Student: The surface this binder covers is a mostly helical patch, rich in hydrophobic side chains, on an N-acetylmuramoyl-L-alanine amidase from Bacteroidota.

Target sequence: MKNIVSLTVFALLLFSSFTTFDRKEVKIRTVVIDAGHGGKDTGCNGASAREKEVALKVALKVGELMEENIPDVKVIYTRKDDRFVELIDRAGIANKNHADLFISIHCNSGPSSAYGTETYTMGLHKTSGNLAVATRENSVILQEEDYEKNYNGFNPKSPQSHILFSLYQSAYIDNSLRFAQKVEKEFKSKVGRTSRGVKQAGFLVLWKSAMPSTLIEIGFLTNPQEEKFLNDKANQTYMASGIYRAFKEYKQELEAMN

Starting minibinder: MTQEEIKELIEKLAKLEKKGKDNAKEYYETAKKLFEALKENPKKRSLDLAMELFKLAFPESSEYYEQRKEFEKEYKELVS

A model of the two together, with the target as the first chain:
């Protein structure tokens, strides 16, 4: 049976036929965008900017660009305002809506001299620095009700649990890496950011997502120059445009493989 | 084995780790099933992770250390 679909032929086949056979097609139709932190969880703070606010502004702009320019994509947000969403519920929203991609947007924290972007996928950390980022972002579960029940026996301090998180995500890791690499390329090539590259660590927010997923650290709010950049509306739009262009290319590539 | 069945094995391993060493046999049997399932569609990254899990779960002091060495031999053949 031949059911080969290019992007241009795909529209004709959808219009002309109800019969699909067991050959599955890759379509990227639903994206969940997760603005990190929110409400009682401010995230990291610069001198005046708060992560929850910067992450939300970038997340909303990413989704706006996708909806305006890619008419067959539905965007769902884990939050669109300043409210607290538990880590398990963020992945739950993506799973419930059958998202084809999950994008979590964060700001990084570190010494005042640290700078640049990095994009994480689920995986075994290679450095103590990657573990520290995941540990910091996972620590919010202590603010959640019933976190011991919600995380189903996984121990975020156990090396074995980090391996199990990575195996849980192994079906999606190739596409997660593909998207993450495009994000960092856009940040470096078009937005003019220093890219720290694609990295891996055990993030609870990515753990149970049933699709390719990434956590994007758009820069270090703890660095004054980075904070000035990240808190600027025009630069927020440039960062969001980079993520949007990465998504556009990712969608085109996956759908061309049909 | 389906992706959902693989995820169930992974969740079971997480629960068994929390219960401690009284479940060592069940942990080993579950880890073995996971490795066999990963071999059906072998990918280097997944096999690397499984091997790291075995190294942590079955150290030289483990009653399953000899079985770990057999897995290491098989793993090396699959990823070479």
């Amino acid at each position: 049976m031949k059911n080969i679909v290019s992007l241009t032929v795909f529209a004709l086949l959808l219009f002309s036929s109800f019969t699909t056979f067991d050959r599955k097609e890759v379509k990227i139709r639903t994206v969940v965008i997760d603005a990190g932190h929110g409400g009682k969880d401010t995230g990291c703070n610069g001198a005046s900017a708060r992560e929850k606010e910067v992450a939300l502004k970038v997340a909303l702009k990413v989704g706006e660009l996708m909806e305006e320019n890619i008419p067959d994509v539905k965007v769902i947000y884990t939050r669109k305002d300043d409210r607290f969403v538990e880590l398990i519920d963020r992945a739950g929203i993506a799973n419930k809506n059958h998202a084809d991609l999950f994008i979590s947007i964060h700001c990084n924290s570190g010494p005042s001299s640290a700078y640049g972007t990095e994009t994480y996928t689920m995986g075994l950390h290679k450095t103590s620095g990657n573990l520290a980022v995941a540990t910091r972002e996972n620590s919010v579960i202590l603010q959640e009700e019933d976190y011991e029940k919600n995380y189903n026996g996984f121990n975020p301090k156990s090396p074995q649990s980090h391996i199990l998180f990575s195996l849980y995500q192994s079906a999606y890791i190739d596409n997660s890496l593909r998207f993450a690499q495009k994000v960092e390329k856009e940040f470096k090539s078009k937005v003019g950011r220093t890219s720290r590259g694609v990295k891996q660590a055990g993030f609870l927010v990515l753990w149970k997502s049933a699709m390719p997923s990434t956590l994007i650290e758009i820069g270090f709010l703890t660095n004054p120059q980075e904070e000035k950049f990240l808190n600027d509306k025009a630069n927020q739009t440039y960062m969001a445009s980079g993520i949007y262009r990465a998504f556009k290319e990712y969608k085109q590539e996956l759908e061309a493989m049909n | 084995m389906t992706q959902e069945e693989i995820k169930e094995l992974i969740e079971k391993l997480a629960k068994l780790e929390k219960k401690g060493k009284d479940n060592a046999k069940e942990y080993y049997e579950t880890a073995k099933k996971l490795f066999e399932a990963l071999k059906e569609n072998p990918k280097k990254r997944s096999l690397d992770l499984a091997m790291e899990l075995f190294k942590l779960a079955f150290p030289e002091s483990s009653e399953y250390y000899e079985q770990r060495k057999e897995f290491e031999k098989e793993y090396k053949e699959l990823v070479s």

Tutor: All structures and outcomes here are computed, and none is measured. Residues numbered above 100 are the target's, and the rest are the binder's. Each step is compared with the parent sequence, the best design so far.

Student: In binder helix 1, Ile10 rests on the target's Leu164, Leu167 and Tyr168, while Glu11 hydrogen-bonds to Tyr168 and pairs with Lys208. What is the expected outcome of I10F/E11D?

Tutor: Probably greatly diminished binding, with no reliable complex. Phenylalanine may crowd the site, and the shorter aspartate may miss its partners.

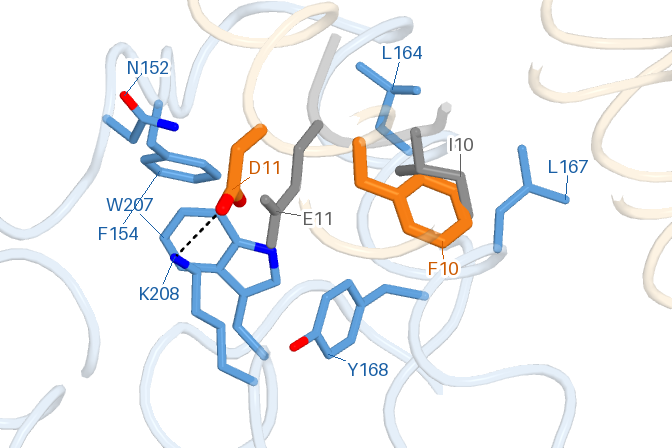
I10F/E11D near Leu164, Tyr168 and Lys208, with old side chains gray, new ones orange and target residues blue. Dashes in these pictures mark polar contacts in a single prediction; the discussion ignores those that don't recur across predictions.

Student: Is I10F/L34W/E52K likely to hurt? Besides Ile10, it replaces helix 2's Leu34, which grazes Leu167, and helix 3's Glu52, which grazes Ile163.

Tutor: Yes, it likely hurts badly. No dependable pose emerges, perhaps because two large rings cannot fit near Leu167.

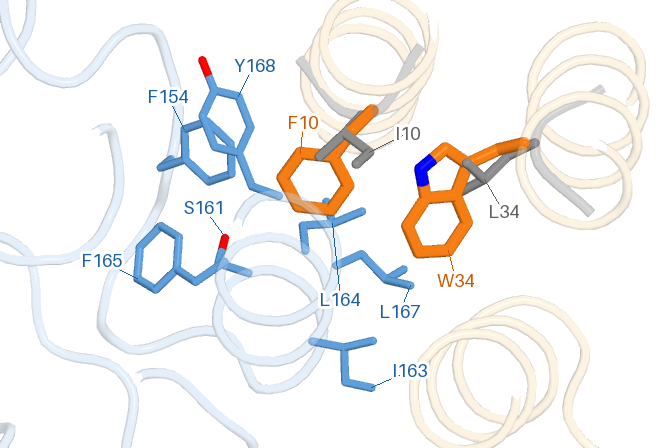
I10F/L34W laid onto the parent's pose near Leu164, Leu167 and Tyr168.

Student: Loop residue Lys43 brushes Asp174, and helix 3's Leu53 sits against Gln160, Ile163 and Leu164. Does K43V/L53M make a weaker binder?

Tutor: Yes, much weaker by prediction, with an uncertain pose. Methionine is hydrophobic too, so leucine's branched shape may matter, though K43V could contribute.

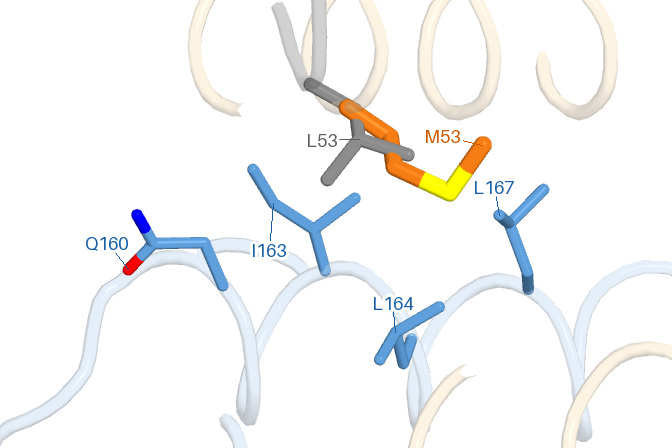
L53M beside Gln160, Ile163 and Leu164.

Student: Does K18Q/K43Y/R45M enhance affinity? Lys18 has no lasting contact, Lys43 skims Asp174, and helix 3's Arg45 lies on Ile173 and hydrogen-bonds to Gln200.

Tutor: No, predicted affinity falls sharply, and the binder finds no trustworthy placement. Methionine cannot reproduce arginine's hydrogen bond, which is one possible cause.

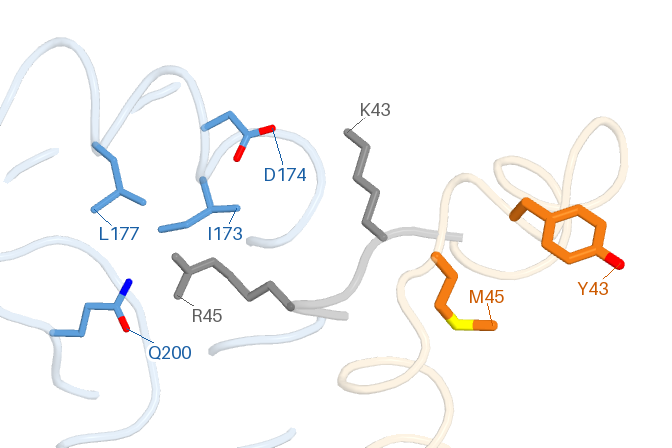
K43Y/R45M laid onto the parent's pose near Ile173, Asp174 and Gln200.

Student: What should I expect from E52D/L53A/A57L? Glu52 and Ala57 lightly touch Ile163 and Gln160 respectively, either side of the well-packed Leu53.

Tutor: Probably far poorer binding, without a credible complex. Alanine at 53 may leave a hollow that leucine at 57 cannot fill.

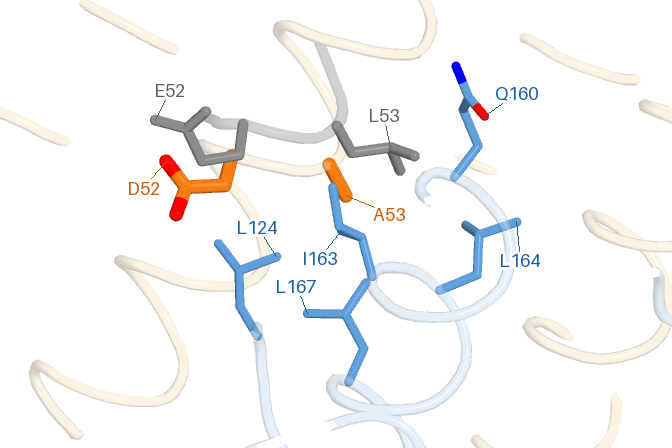
L53A/E52D near Gln160, Ile163 and Leu164.

Student: In helix 1, Gln3 leans on Ala171 and Lys18 has no regular partner. Is Q3E/K18I likely to hurt?

Tutor: No, the interaction probably stays about the same. Glu3 only grazes Ala171 and Ile18 stays unengaged, suggesting that little rests on these contacts.

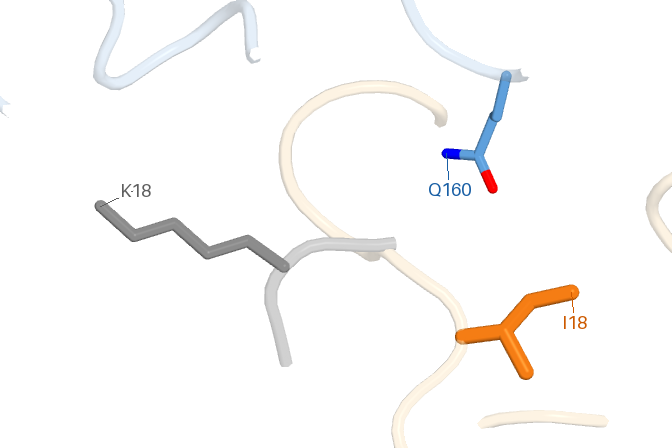
K18I near Gln160, with the old binder laid onto the new pose.

Student: Does Q3I/L13I/L53D weaken binding? Gln3 meets Ala171, and both leucines meet Leu164, with Leu53 also against Gln160 and Ile163.

Tutor: Yes, it is predicted to be far weaker, with no convincing pose. Burying aspartate's charge against hydrophobic residues is the likeliest cost.

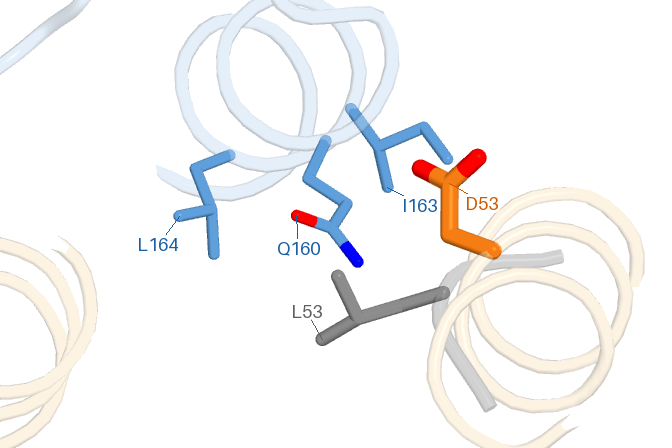
L53D laid onto the parent's pose beside Gln160, Ile163 and Leu164.

Student: Does A14P/L34A/L53Q improve affinity? Helix 1's Ala14 brushes Gly153 and Leu164, Leu34 brushes Leu167, and Leu53 has its usual three neighbors.

Tutor: No, expected affinity is greatly diminished and the pose is unreliable. Proline may distort the helix, alanine may loosen the binder's fold, and glutamine brings a polar group to an oily patch.

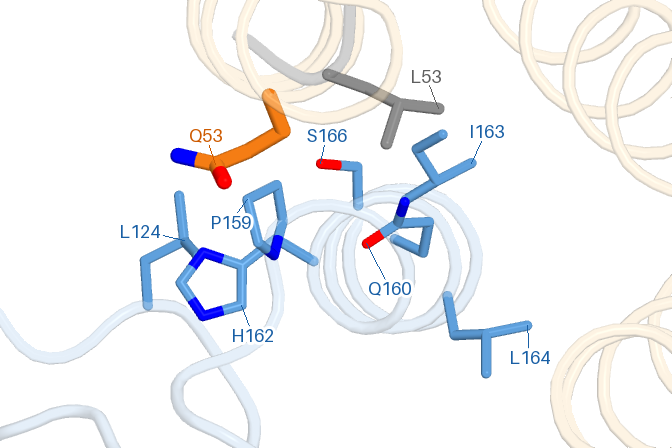
L53Q near Gln160, Ile163 and Leu164.

Student: Along helix 1, Gln3 touches Ala171, Lys7 lies on Tyr168, and Glu17 hydrogen-bonds to Ser158 while touching Gln160. What is expected of Q3Y/K7S/E17D?

Tutor: Probably diminished binding. Tyr3 adds contacts with Tyr168, Tyr172 and Ala210, and Ser7 still meets Tyr168. However, Asp17 lacks the Ser158 bond and Glu11 stops packing against Tyr168, losses that may outweigh the gains.

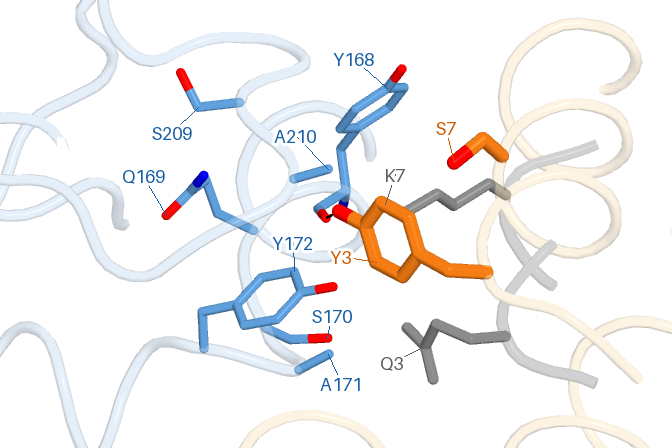
Q3Y/K7S near Tyr168, Ala171 and Tyr172.

Student: Is I10T/E11P/A14S likely to do harm? Ile10 covers Leu164, Leu167 and Tyr168, Glu11 engages Tyr168 and Lys208, and Ala14 skims Gly153 and Leu164.

Tutor: Yes, it likely hurts. Thr10 keeps only Leu164, Pro11 forfeits the hydrogen bond and salt bridge, and Ser14 makes only faint contacts. Gains elsewhere, including Glu52 against Leu124, apparently cannot compensate.

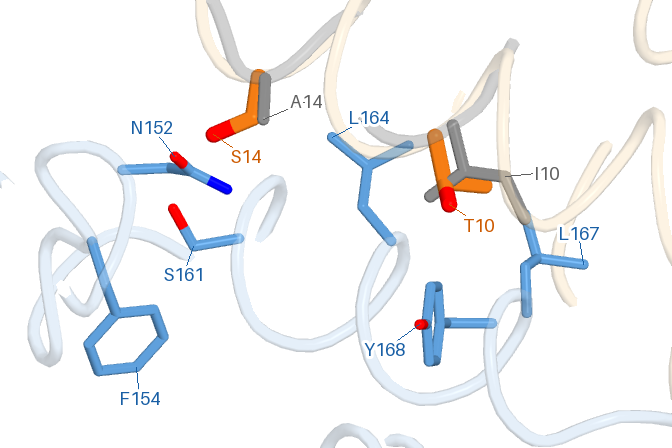
I10T/A14S near Leu164, Leu167 and Tyr168.

Student: Lys7 lies on Tyr168. In helix 3, Ser46 grazes Leu167 and Ser170, and Leu56 covers Pro159 and Gln160. Helix 4's Glu74 has no steady partner. Does K7L/S46T/L56Q/E74Y make a weaker binder?

Tutor: Not weaker, just about equivalent in the prediction. All four positions keep their contacts or lack of them, while Lys18 picks up Asn152 and Glu52 settles on Ile163. Position 56 may be exposed enough to accept an amide.

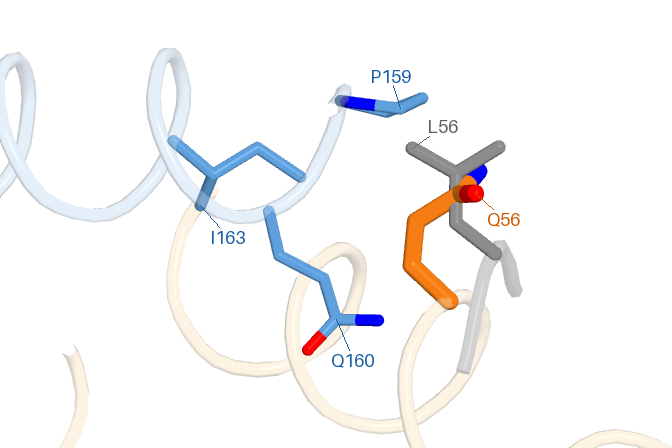
L56Q beside Pro159, Gln160 and Ile163.

Student: Does Q3N/K43Y enhance affinity, given Gln3 on Ala171 and Lys43 just reaching Asp174?

Tutor: No, modelled affinity is diminished. Asn3 loses steady contact and Tyr43 only brushes Ala171. Such small contact changes don't clearly explain the drop.

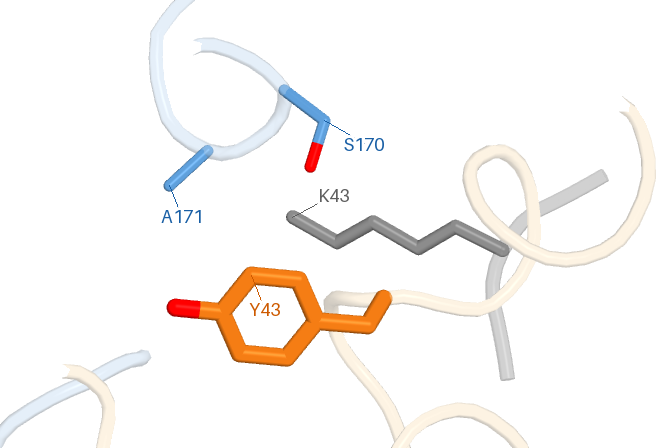
K43Y near Ser170 and Ala171, with the old binder laid onto the new pose.

Student: What is expected of I10F/E11D/L49I/E52A? Ile10 and Glu11 flank Tyr168, helix 3's Leu49 contacts Ile163, Ser166 and Leu167, and Glu52 grazes Ile163.

Tutor: Probably much poorer binding, with no reliable pose. I10F/E11D already does this alone, so we learn little about the other two swaps.

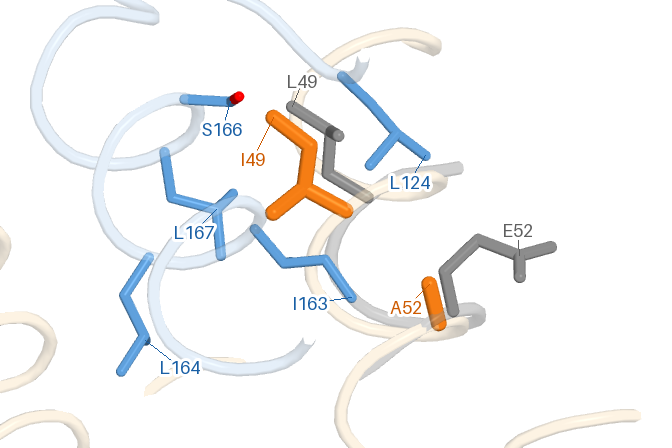
L49I/E52A laid onto the parent's pose near Ile163, Ser166 and Leu167.

Student: Is K7G/R45W/E52M likely to hurt? It replaces Lys7 on Tyr168, Arg45 on Ile173 and Gln200, and Glu52 at the edge of Ile163.

Tutor: No, it should actually help, and it becomes the parent sequence. Trp45 spreads over Ser166, Ser170 and Ile173, Met52 covers Leu124 and Ile163, and Gln3 bonds to Tyr168's backbone. The added nonpolar coverage plausibly outweighs Gly7's fading contact with Tyr168.

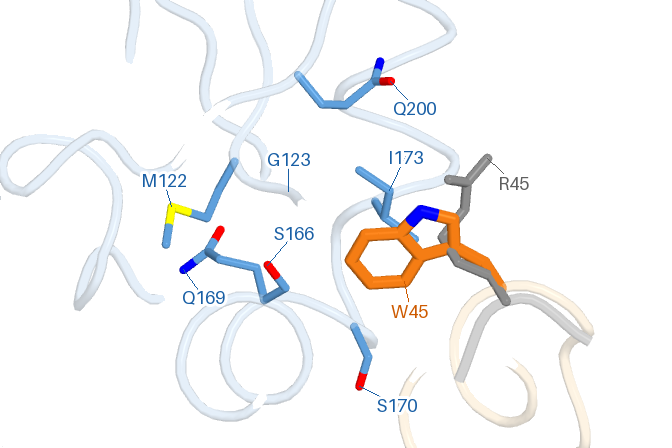
R45W near Ser166, Ser170, Ile173 and Gln200.

Student: Ala14 still skims Gly153 and Leu164, and Lys43 skims Asp174. Does A14M/K43N weaken this parent?

Tutor: Not weaker but stronger, by prediction, so both swaps carry forward. Met14 nestles against Gly153, Leu164 and Phe165, seemingly filling room that alanine leaves empty. Asn43 bonds to Ser170's backbone and Gln3 gains hydrogen bonds, although Leu49 loses Ser166. Either swap could supply the benefit.

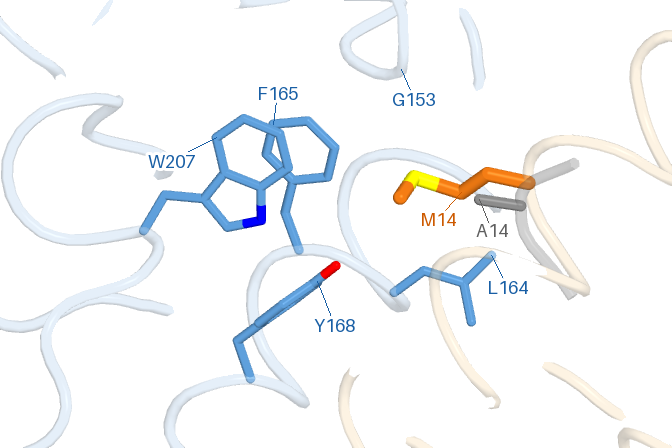
A14M near Gly153, Leu164, Phe165 and Trp207.

Student: Does A24S/L49F/A50I/M52K enhance affinity? Ala24, in a loop, and Ala50, in helix 3, make no lasting contact. Leu49 now touches Leu124, Ile163 and Leu167, and Met52 touches the first two.

Tutor: Yes, predicted affinity is enhanced, giving a new parent sequence. Phe49 spans Leu124, Ser166, Leu167, Ser170 and Ile173, so this broad surface may suit a ring. Lys52 keeps methionine's contacts, presumably through its long carbon chain. Ile50 grazes Leu167, and Ser24 stays clear. Met14 reaches Trp207, Asp22 bonds to Gln160 and Trp45 to Asp174, while Gln3 loses hydrogen bonds.

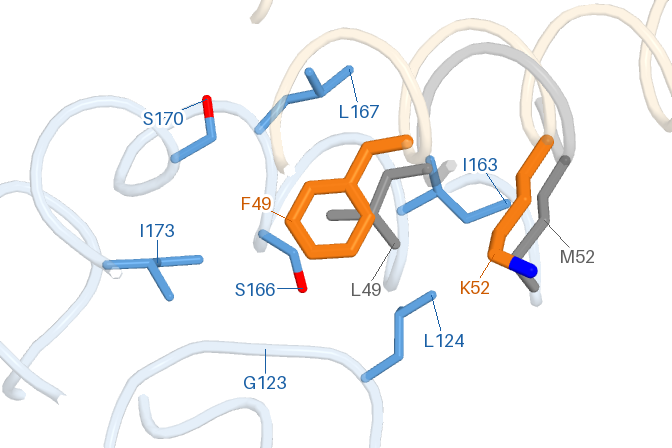
L49F/M52K near Leu124, Ile163, Leu167 and Ile173.

Student: Lys18 now hydrogen-bonds to Asn152, and loop residue Asp22 to Gln160. Helix 2's Leu38 grazes Leu167, and Leu56 covers Pro159, Gln160 and Ile163. What is the expected outcome of K18Q/D22Y/L38M/L56R?

Tutor: Probably greatly diminished binding. Met38 and Arg56 keep the old contacts, but Gln18 merely rests on Gly153 and Tyr22 brushes Gln160. Losing both hydrogen bonds may be the cause, along with lost packing of Glu11 on Tyr168 and Trp45 on Gln200.

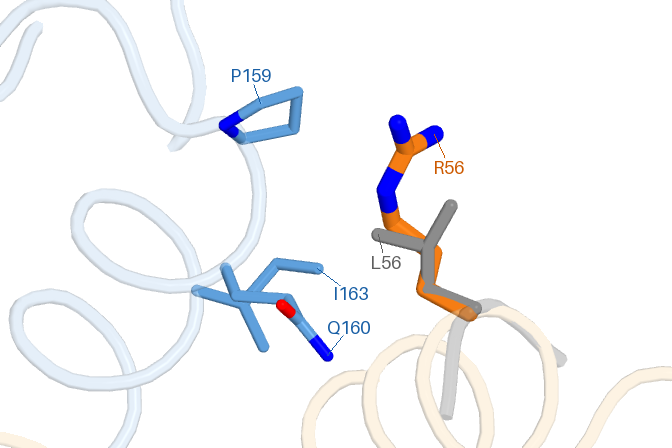
L56R beside Pro159, Gln160 and Ile163.

Student: Which design is best overall?

Tutor: The one carrying K7G/A14M/A24S/K43N/R45W/L49F/A50I/E52K. It is predicted to bind far better than the start, with a confidently modelled interface.

Final sequence: MTQEEIGELIEKLMKLEKKGKDNSKEYYETAKKLFEALKENPNKWSLDFIMKLFKLAFPESSEYYEQRKEFEKEYKELVS

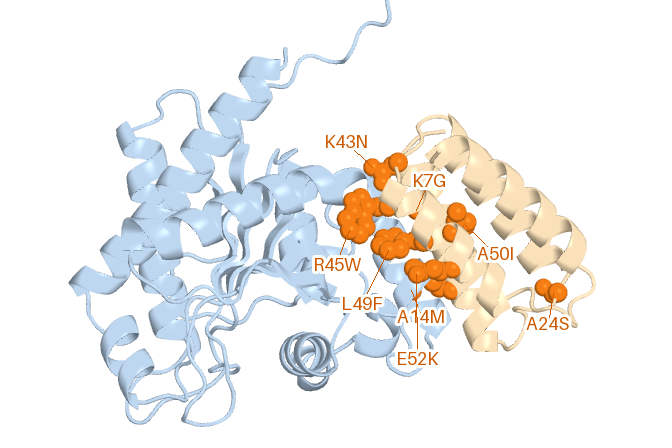
The final complex, with the target pale blue, the binder pale orange and side chains that differ from the start as orange spheres.

Student: What does this target want from a binder?

Tutor: The predictions favor hydrophobic side chains from binder helices 1 and 3 over the target's Ile163, Leu164, Leu167 and Tyr168. That means keeping Ile10, Leu13 and Leu53, and extending the coverage with methionine at 14, aromatic rings at 45 and 49, and a long side chain at 52. Around the rim, they favor Glu11 for Tyr168 and Lys208, Glu17 for Ser158, Lys18 for Asn152 and Asp22 for Gln160. Position 7 looks tolerant, and 56 accepts glutamine.

They disfavor replacing Leu53, putting phenylalanine or threonine at 10, shortening the glutamates at 11 and 17, and adding proline to helix 1. Since swaps always come in groups, each single-position preference remains an inference.